# Single mutations in a nanobody modelled against a RelE/ParE family toxin

## The starting design

The starting design was a nanobody (VHH) of 118 residues, and its target was a type II toxin-antitoxin system RelE/ParE family toxin from Polyangium, or possibly one domain of that protein.

Target sequence: MRVELLSEARSELQAAAHWYDEQQPGLGDEFVGAVSRVIESVRKTPAAFPVWPGTEGGPTLIRRALVDRFPYAVAFEVHAECVLVLGIPHTRRHPLYWFKRAF

Starting nanobody: QVQLVESGGGLVQPGGSLRLSCVDSRSSFLLYDVNWYRQAPGKERELVAALEGFRKKTYADSVKGRFTISRDNAKNTVYLQMRDLKPEDTAVYYCNLSLRLSSSSGPWGQGTQVTVSS

Backbone model:
């Protein structure tokens, strides 16, 4: 199963990785590694991840996977041939700012 | 469908240089470790260089000191700079990407031919 990111999600990943490297060289690499581990788990058993609270009224089933060590989550949909990542939000940011991307 | 496109191969004399490129059109490129493999006729495909994440580079003993792997995350591109080429470097070269900490490899491209002969 392929993994695809919306352009906004890719930008969030790049920006967070850059910010972490500015705090400590190599920390951005660790952050992307943590996201990659979560994505691998999502690819294997996507239905094992809970539906993101508050998104049940949308057009698709949007699930949440927490990123280990970092205060981030992966918001994703499961399609027949891919996992579509809608966002990689910071867990303390505005809830659901990325949800409109599903429309 | 295959989303990796290798290029930059060709015919070169011993001691020459080539730079291989591999473009990945996937939006998930940042999440992958990047690798270069090669396969000579009648031989098994072998790992030539690996870049784990953004910084950790590993090379086959036969190419160490002559080849350099790198990536350009803004362009979704992987490079293999080859210097001091030898006839035994003649092979089809493939890039291949795998999710970090995954043992499974993704799909293969068509590769790019490198031929080193006098």
């Amino acid at each position: 199963m392929r993994v695809e990111l919306l352009s906004e999600a890719r930008s969030e990943l790049q920006a967070a990785a850059h910010w972490y490297d500015e705090q400590q060289p190599g920390l951005g690499d660790e952050f992307v590694g943590a996201v990659s581990r979560v994505i691998e788990s999502v690819r294997k058993t996507p239905a094992a991840f809970p539906v993101w609270p508050g998104t049940e009224g949308g057009p698709t089933l949007i699930r949440r996977a927490l990123v280990d060590r970092f205060p981030y989550a992966v918001a994703f949909e499961v399609h027949a041939e891919c996992v579509l990542v809608l966002g990689i939000p910071h867990t303390r940011r505005h809830p659901l700012y990325w949800f409109k991307r599903a429309f | 469908q295959v989303q990796l496109v290798e290029s930059g191969g060709g015919l070169v004399q011993p001691g020459g240089s080539l730079r291989l490129s591999c473009v990945d059109s996937r939006s998930s490129f940042l999440l992958y470790d990047v690798n270069w493999y090669r396969q000579a006729p009648g031989k098994e495909r072998e790992l030539v260089a690996a870049l784990e994440g953004f910084r950790k580079k590993t090379y086959a003993d036969s190419v160490k000191g002559r080849f350099t792997i790198s990536r350009d995350n803004a362009k979704n591109t992987v490079y293999l700079q080859m210097r001091d080429l030898k006839p035994e470097d003649t092979a089809v070269y493939y890039c291949n990407l795998s999710l970090r900490l995954s043992s499974s490899s993704g799909p293969w491209g068509q590769g790019t031919q490198v031929t080193v002969s006098s």

Every structure and outcome described here was computed, and none was measured in the laboratory. The starting nanobody had no reliable modelled position on the toxin, so no contacts could be assigned to it. Each design added one mutation to the best sequence so far, termed the reference, and was compared with it. Residues are numbered sequentially along each chain rather than by an antibody scheme.

## Design 1: p.Gly53Phe

Set against the starting reference, the CDR2 variant p.Gly53Phe was a weaker predicted binder. It put a large aromatic ring where there had been no side chain. Neither sequence docked convincingly, so contacts could not explain the decline.

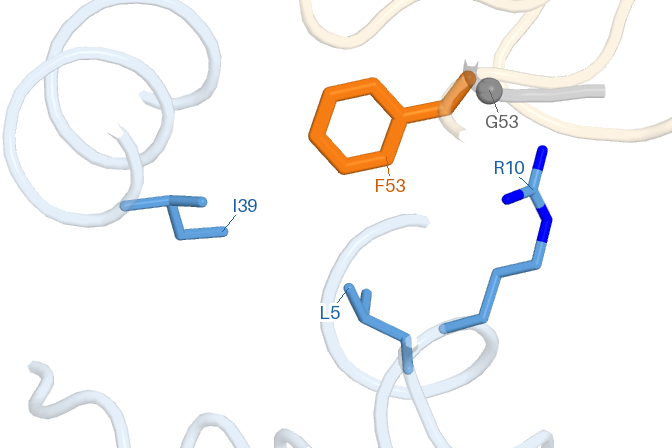
The p.Gly53Phe site near target Leu5, Arg10 and Ile39, with the old binder laid onto the new pose, the old residue in gray, the new in orange and target residues in blue. Dashes in these pictures mark polar contacts in a single prediction; the text goes by what most predictions agree on, which may be fewer bonds.

## Design 2: p.Ser27Tyr

In CDR1, p.Ser27Tyr reduced predicted binding relative to the reference. Tyrosine kept a hydroxyl group but carried it on a much longer, rigid side chain. The nanobody's placement remained uncertain, and serine was retained.

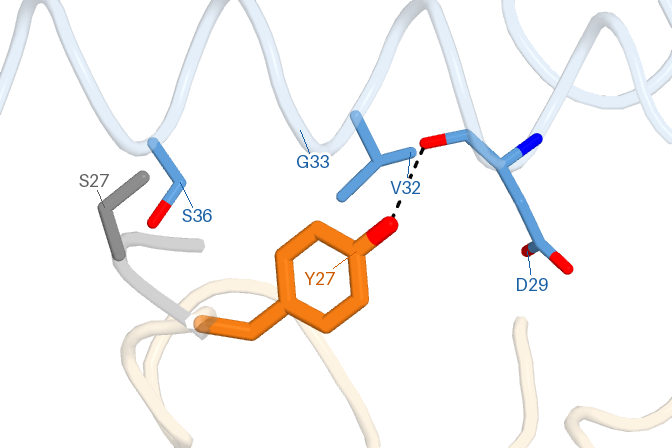
The p.Ser27Tyr site near target Asp29, Val32, Gly33 and Ser36, with the old binder laid onto the new pose.

## Design 3: p.Ser27Met

For p.Ser27Met, the prediction was reduced binding. A flexible, nonpolar side chain thus also fared worse than serine. This might reflect a preference for a small residue, although there was no dependable interface against which to check the idea.

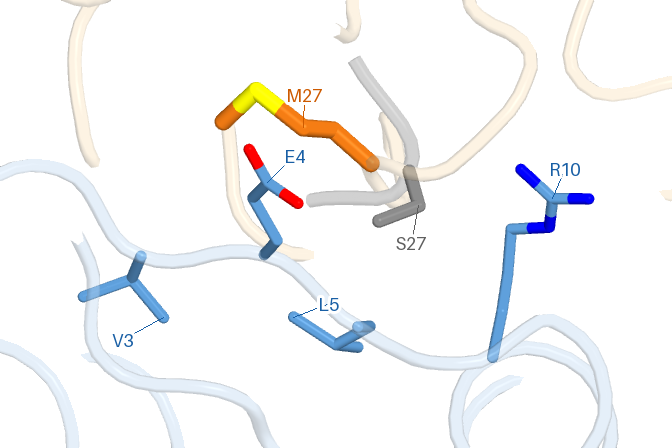
The p.Ser27Met site with target Val3, Glu4, Leu5 and Arg10.

## Design 4: p.Leu31Trp

Compared with the reference, p.Leu31Trp in CDR1 was predicted to lower affinity. The position stayed hydrophobic, but a branched aliphatic group became a broad, flat indole. With both complexes poorly defined, no particular contact could be blamed.

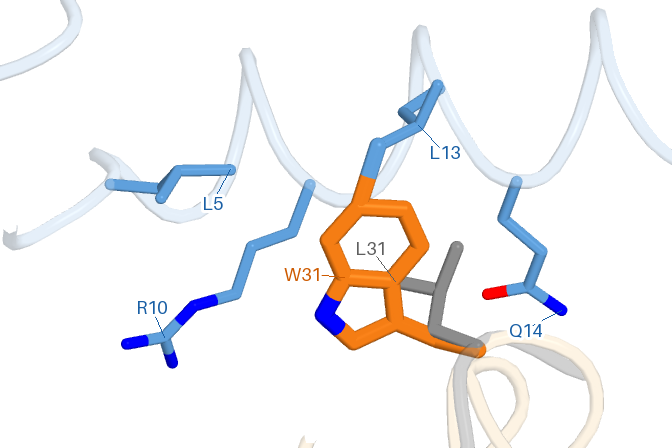
The p.Leu31Trp site near target Leu5, Arg10, Leu13 and Gln14, with the old binder laid onto the new pose.

## Design 5: p.Glu52Asp

The computed result for p.Glu52Asp in CDR2 was a loss of binding. The mutation preserved the negative charge and drew it closer to the backbone. The models again gave no settled arrangement, leaving the cause unknown.

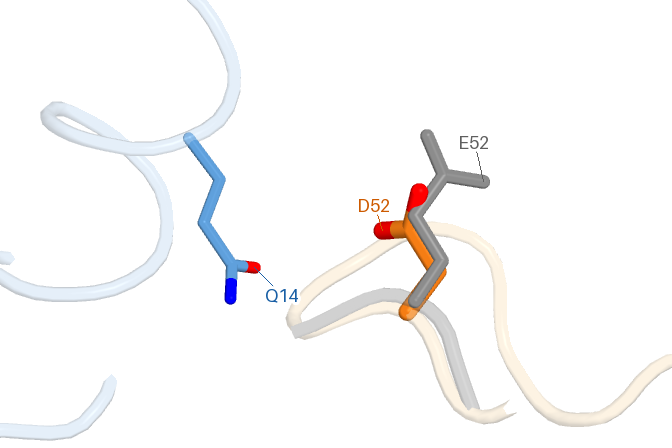
The p.Glu52Asp site near target Gln14, with the old binder laid onto the new pose.

## Design 6: p.Gly53Thr

The p.Gly53Thr mutation yielded a nanobody expected to hold the target less firmly than the reference, and its position stayed unresolved. Threonine is much smaller and more polar than phenylalanine, yet both were unfavorable. CDR2 may have needed the compactness or backbone freedom of glycine.

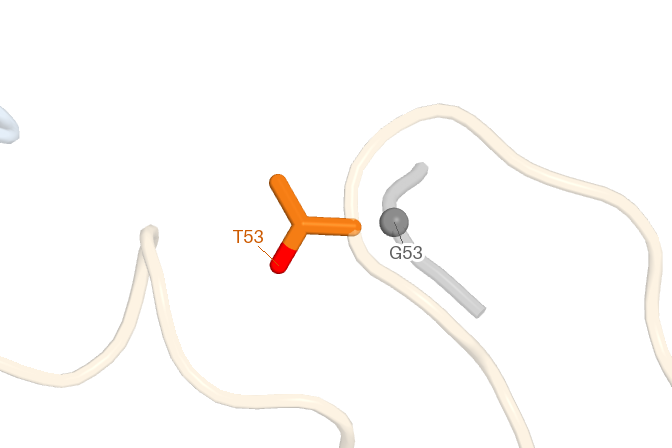
The p.Gly53Thr site, with the old binder laid onto the new pose and no target residue close enough to be drawn.

## Design 7: p.Ser102Tyr

The CDR3 variant p.Ser102Tyr was a weaker predicted binder than the reference. The added aromatic surface did not establish a credible binding mode, and no contact accounted for the result. The starting sequence remained the reference.

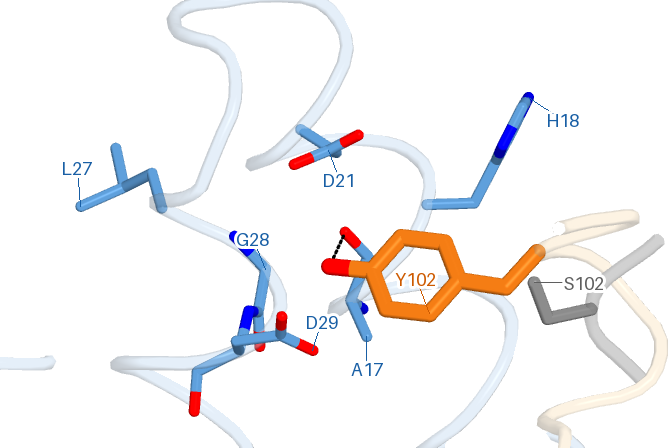
The p.Ser102Tyr site near target Ala17, His18, Asp21 and Asp29, with the old binder laid onto the new pose.

## Design 8: p.Leu99Asn

In CDR3, p.Leu99Asn improved predicted binding and became the new reference. The nanobody could now be placed on the toxin, with Asn99 just grazing Glu40 of a target helix. So light a contact hardly explained the gain. Exchanging a hydrophobic side chain for a polar amide may have suited this charged neighborhood, or changed the preferred shape of the loop.

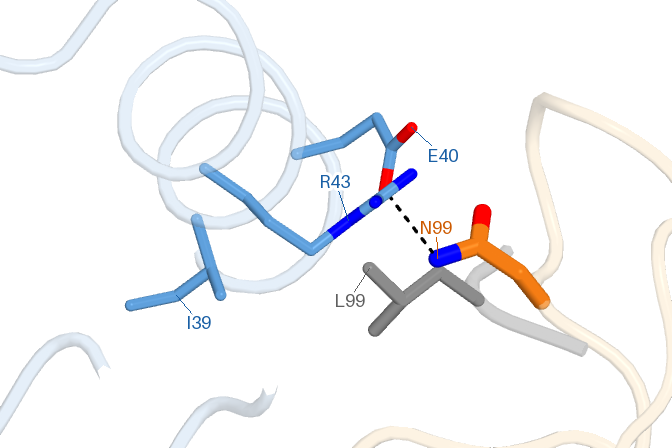
The p.Leu99Asn site with target Ile39, Glu40 and Arg43.

## Design 9: p.Leu101Tyr

For p.Leu101Tyr, also in CDR3, the prediction was enhanced binding. Leucine had rested against target Arg37 and Glu40, whereas tyrosine lay along Gly33, Ser36 and Arg37 of the same helix. Glycine and serine leave a shallow patch on a helix, which a flat ring could plausibly cover well. The gain came despite the loss of a hydrogen bond from nanobody Arg100 to the backbone of target Asp29. The reference now carried Asn99 and Tyr101.

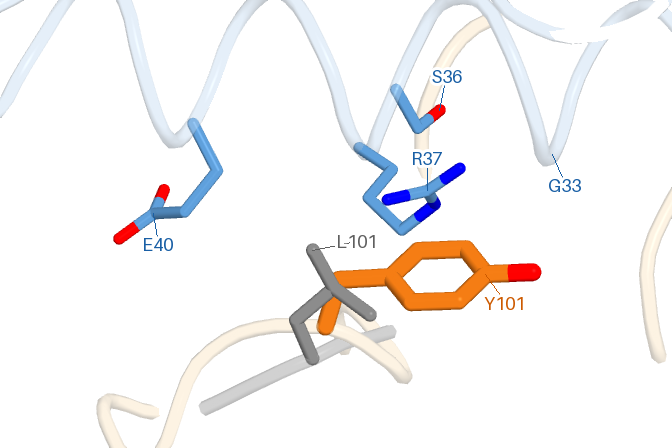
The p.Leu101Tyr site with target Gly33, Ser36, Arg37 and Glu40.

## Design 10: p.Gly53Phe

Compared with this reference, p.Gly53Phe was predicted to lower affinity sharply. Gly53 had made only glancing contact with target Asp29, and with phenylalanine the complex was no longer well defined. A residue can evidently matter while contributing little contact, perhaps because it lets its loop approach the target closely. Glycine was kept.

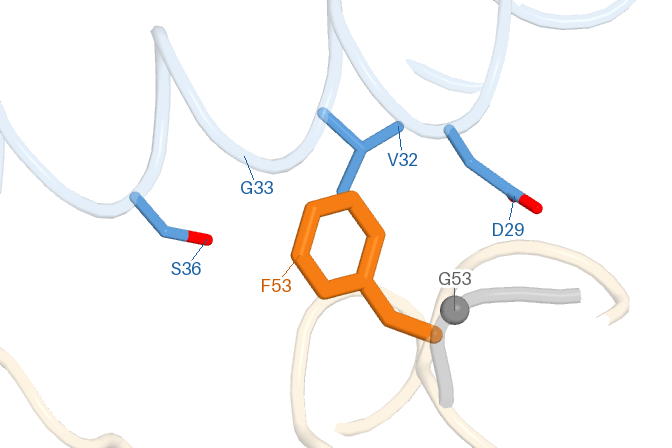
The p.Gly53Phe variant laid onto the earlier design's pose, with target Asp29, Val32, Gly33 and Ser36.

## Design 11: p.Glu52Ala

The computed result for p.Glu52Ala was essentially no change in binding. Glu52 had no consistent partner on the target, and alanine only brushed target Asp29. The carboxylate therefore appeared dispensable here, and the earlier decline with aspartate, on a different background, remained unexplained. The mutation was not carried forward.

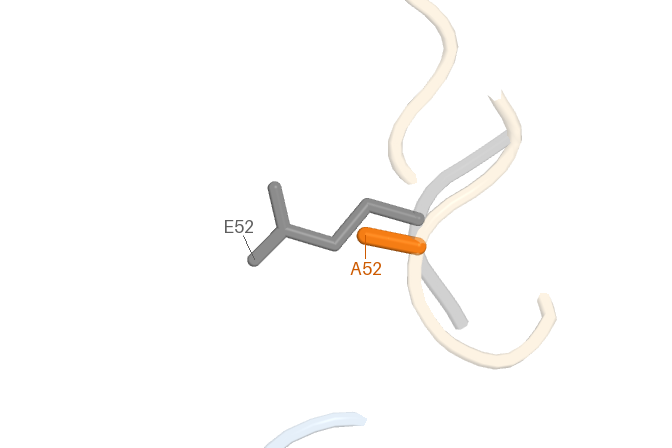
The p.Glu52Ala site, with no target residue close enough to be drawn.

## Design 12: p.Leu30Arg

The CDR1 mutation p.Leu30Arg yielded a nanobody expected to hold the target far less firmly than the reference. Leu30 had nestled against Leu13 and Gln14 on another target helix, while the arginine variant could not be placed reliably. A long, charged side chain was probably a poor substitute for this hydrophobic contact, particularly with target Arg10 nearby.

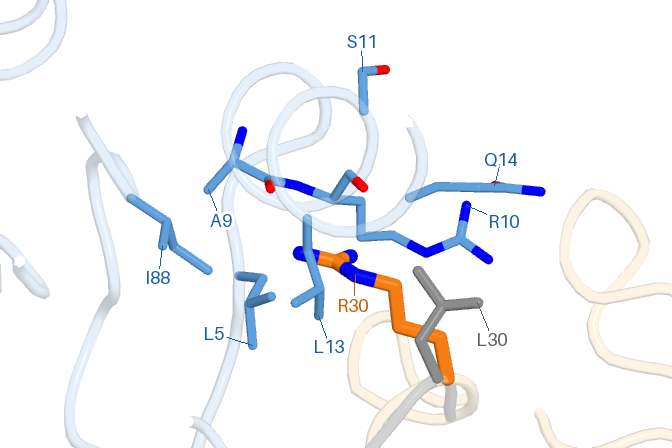
The p.Leu30Arg variant laid onto the earlier design's pose, with target Leu5, Arg10, Leu13 and Gln14 among the residues drawn.

## Design 13: p.Leu31Phe

Set against the reference, p.Leu31Phe was a much weaker predicted binder. Leu31 had reached target Leu13, Ser36 and Ile39, bridging two helices, and phenylalanine left the binding mode uncertain. Taken with the tryptophan result, this suggested that hydrophobicity alone was insufficient and that a rigid ring fitted the space poorly.

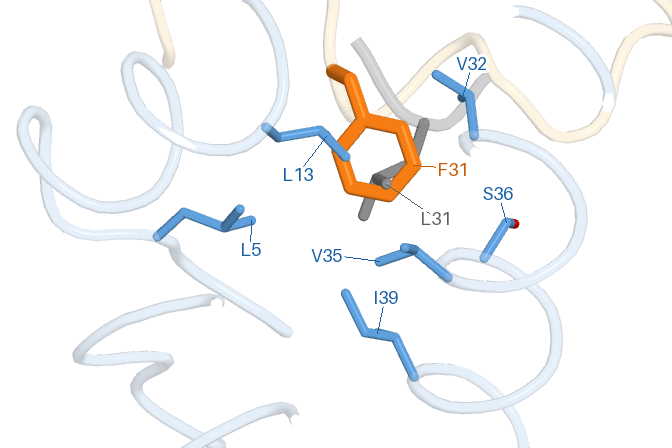
The p.Leu31Phe site with target Leu5, Leu13, Val32, Val35, Ser36 and Ile39.

## Design 14: p.Ser104Glu

In CDR3, p.Ser104Glu improved predicted binding. Serine had made no persistent contact, whereas glutamate formed a salt bridge with target Arg43. Its greater reach and complementary charge were the likely source of the gain, which came even though nanobody Leu31 lost its packing against target Leu13. Glu104 joined Asn99 and Tyr101 in the reference.

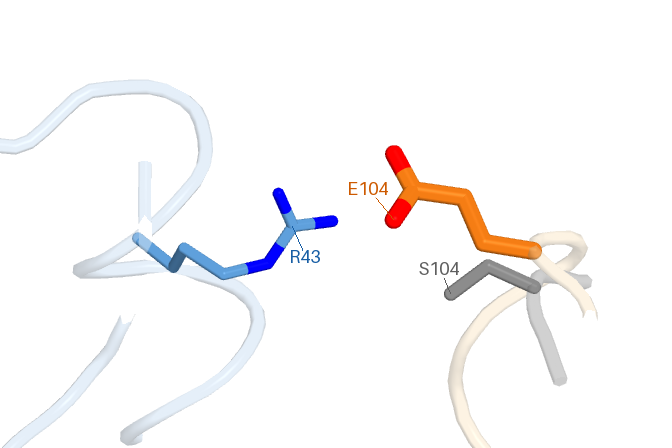
The p.Ser104Glu site with target Arg43.

## Design 15: p.Ser102Trp

For p.Ser102Trp, the prediction was enhanced binding, and the mutation was carried forward. Serine had touched and hydrogen-bonded to target Glu40. Tryptophan spread across Ile39, Glu40 and Arg43 on the helix, reached Val3 on a strand, and hydrogen-bonded to the backbone of Ser36. An indole offers both a broad nonpolar face and a hydrogen-bond donor, which probably suited this mixed surface.

Elsewhere, nanobody Leu31 regained its contact with target Leu13, and nanobody Asn99 gained a hydrogen bond to target Ser36. Hydrogen bonds from the backbones of nanobody Ser27 and Leu31, to target Arg10 and Ser36 respectively, were lost. Tyrosine had been unfavorable at position 102, but it was tried before the other CDR3 mutations, so the difference could lie in the ring or in the background.

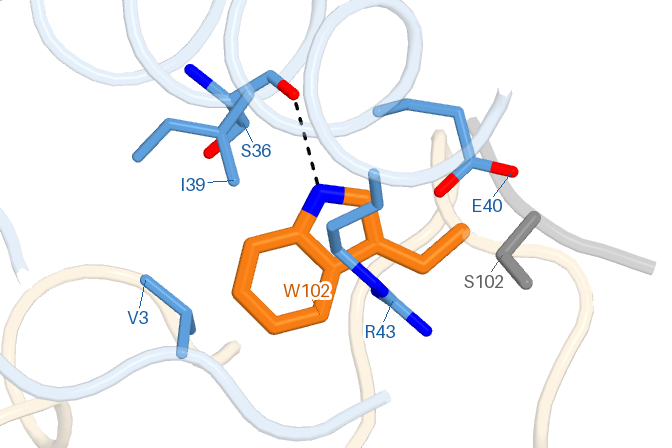
The p.Ser102Trp site with target Val3, Ser36, Ile39, Glu40 and Arg43.

## Design 16: p.Gly53Phe

Compared with the updated reference, p.Gly53Phe was again predicted to lower affinity sharply. The faint contact between Gly53 and target Asp29 gave way to a complex with no trustworthy orientation. The remodelled CDR3 did not compensate, consistent with a local constraint on space or backbone shape in CDR2.

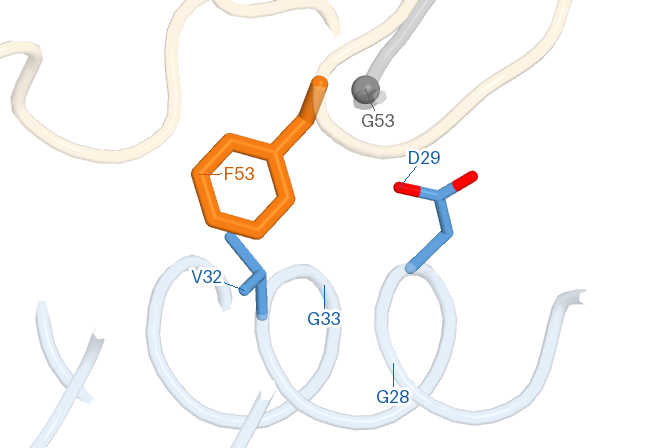
The p.Gly53Phe variant laid onto the earlier design's pose, with target Gly28, Asp29, Val32 and Gly33.

## Design 17: p.Leu31Ala

The computed result for p.Leu31Ala was a large loss of binding. Leu31 had sat against target Leu13, and trimming it to a methyl group left the nanobody without a clear position. Since both larger and smaller side chains were unfavorable, the site appeared to select for the size and shape of leucine. The reference was unchanged.

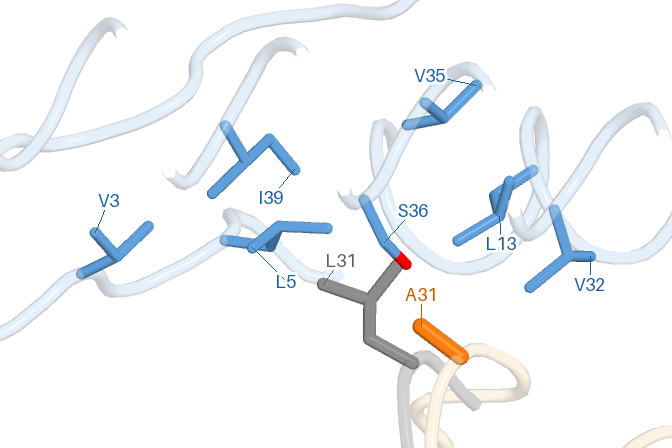
The p.Leu31Ala site with target Val3, Leu5, Leu13, Val32, Val35, Ser36 and Ile39.

## The resulting nanobody

The best design overall was design 15, which combined p.Leu99Asn, p.Leu101Tyr, p.Ser102Trp and p.Ser104Glu, all in CDR3. Its predicted binding was far better than that of the starting nanobody, and its interface was modelled with confidence.

Final nanobody: QVQLVESGGGLVQPGGSLRLSCVDSRSSFLLYDVNWYRQAPGKERELVAALEGFRKKTYADSVKGRFTISRDNAKNTVYLQMRDLKPEDTAVYYCNLSNRYWSESGPWGQGTQVTVSS

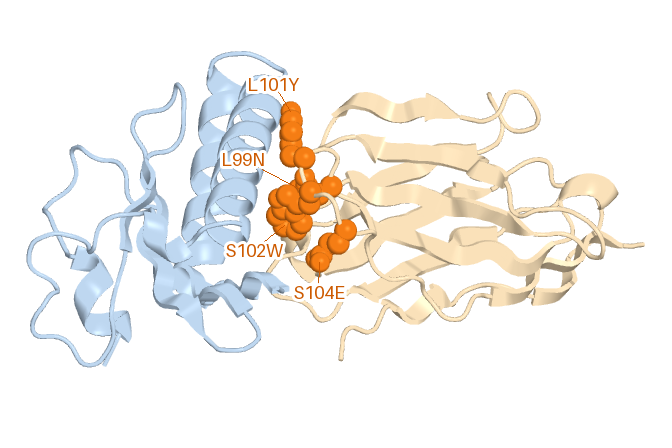
The whole final complex, with the target in pale blue, the binder in pale orange and the side chains that differ from the start as orange spheres.

## What the predictions favored against this target

The predictions favored a CDR3 matched to the target helix between Gly33 and Arg43. Position 99 suited a small polar amide, which hydrogen-bonded to target Ser36. Position 101 suited tyrosine, which covered target Gly33, Ser36 and Arg37 and, in the final model, also hydrogen-bonded to Arg37. Position 102 suited tryptophan, spanning target Val3 and the helix surface from Ser36 to Arg43, and position 104 suited an acidic side chain able to reach Arg43.

In the other loops, the models favored the original residues. Nanobody Leu30 and Leu31 supplied aliphatic packing around target Leu13, while Ser27 lay against target Leu5 and hydrogen-bonded to its backbone. In CDR2, Phe54 contacted target Ala17 and Val32 and made a backbone hydrogen bond to Asp29, and Arg55 rested against target Pro25. Neither Phe54 nor Arg55 was varied, so their importance was inferred from contacts alone. Position 52 tolerated alanine without benefit.

On the starting background, the predictions disfavored larger residues at position 27, aspartate at 52 and tyrosine at 102. The changes most clearly to be avoided were a positive charge at position 30, an aromatic ring or a shortened side chain at 31, and added bulk in place of Gly53.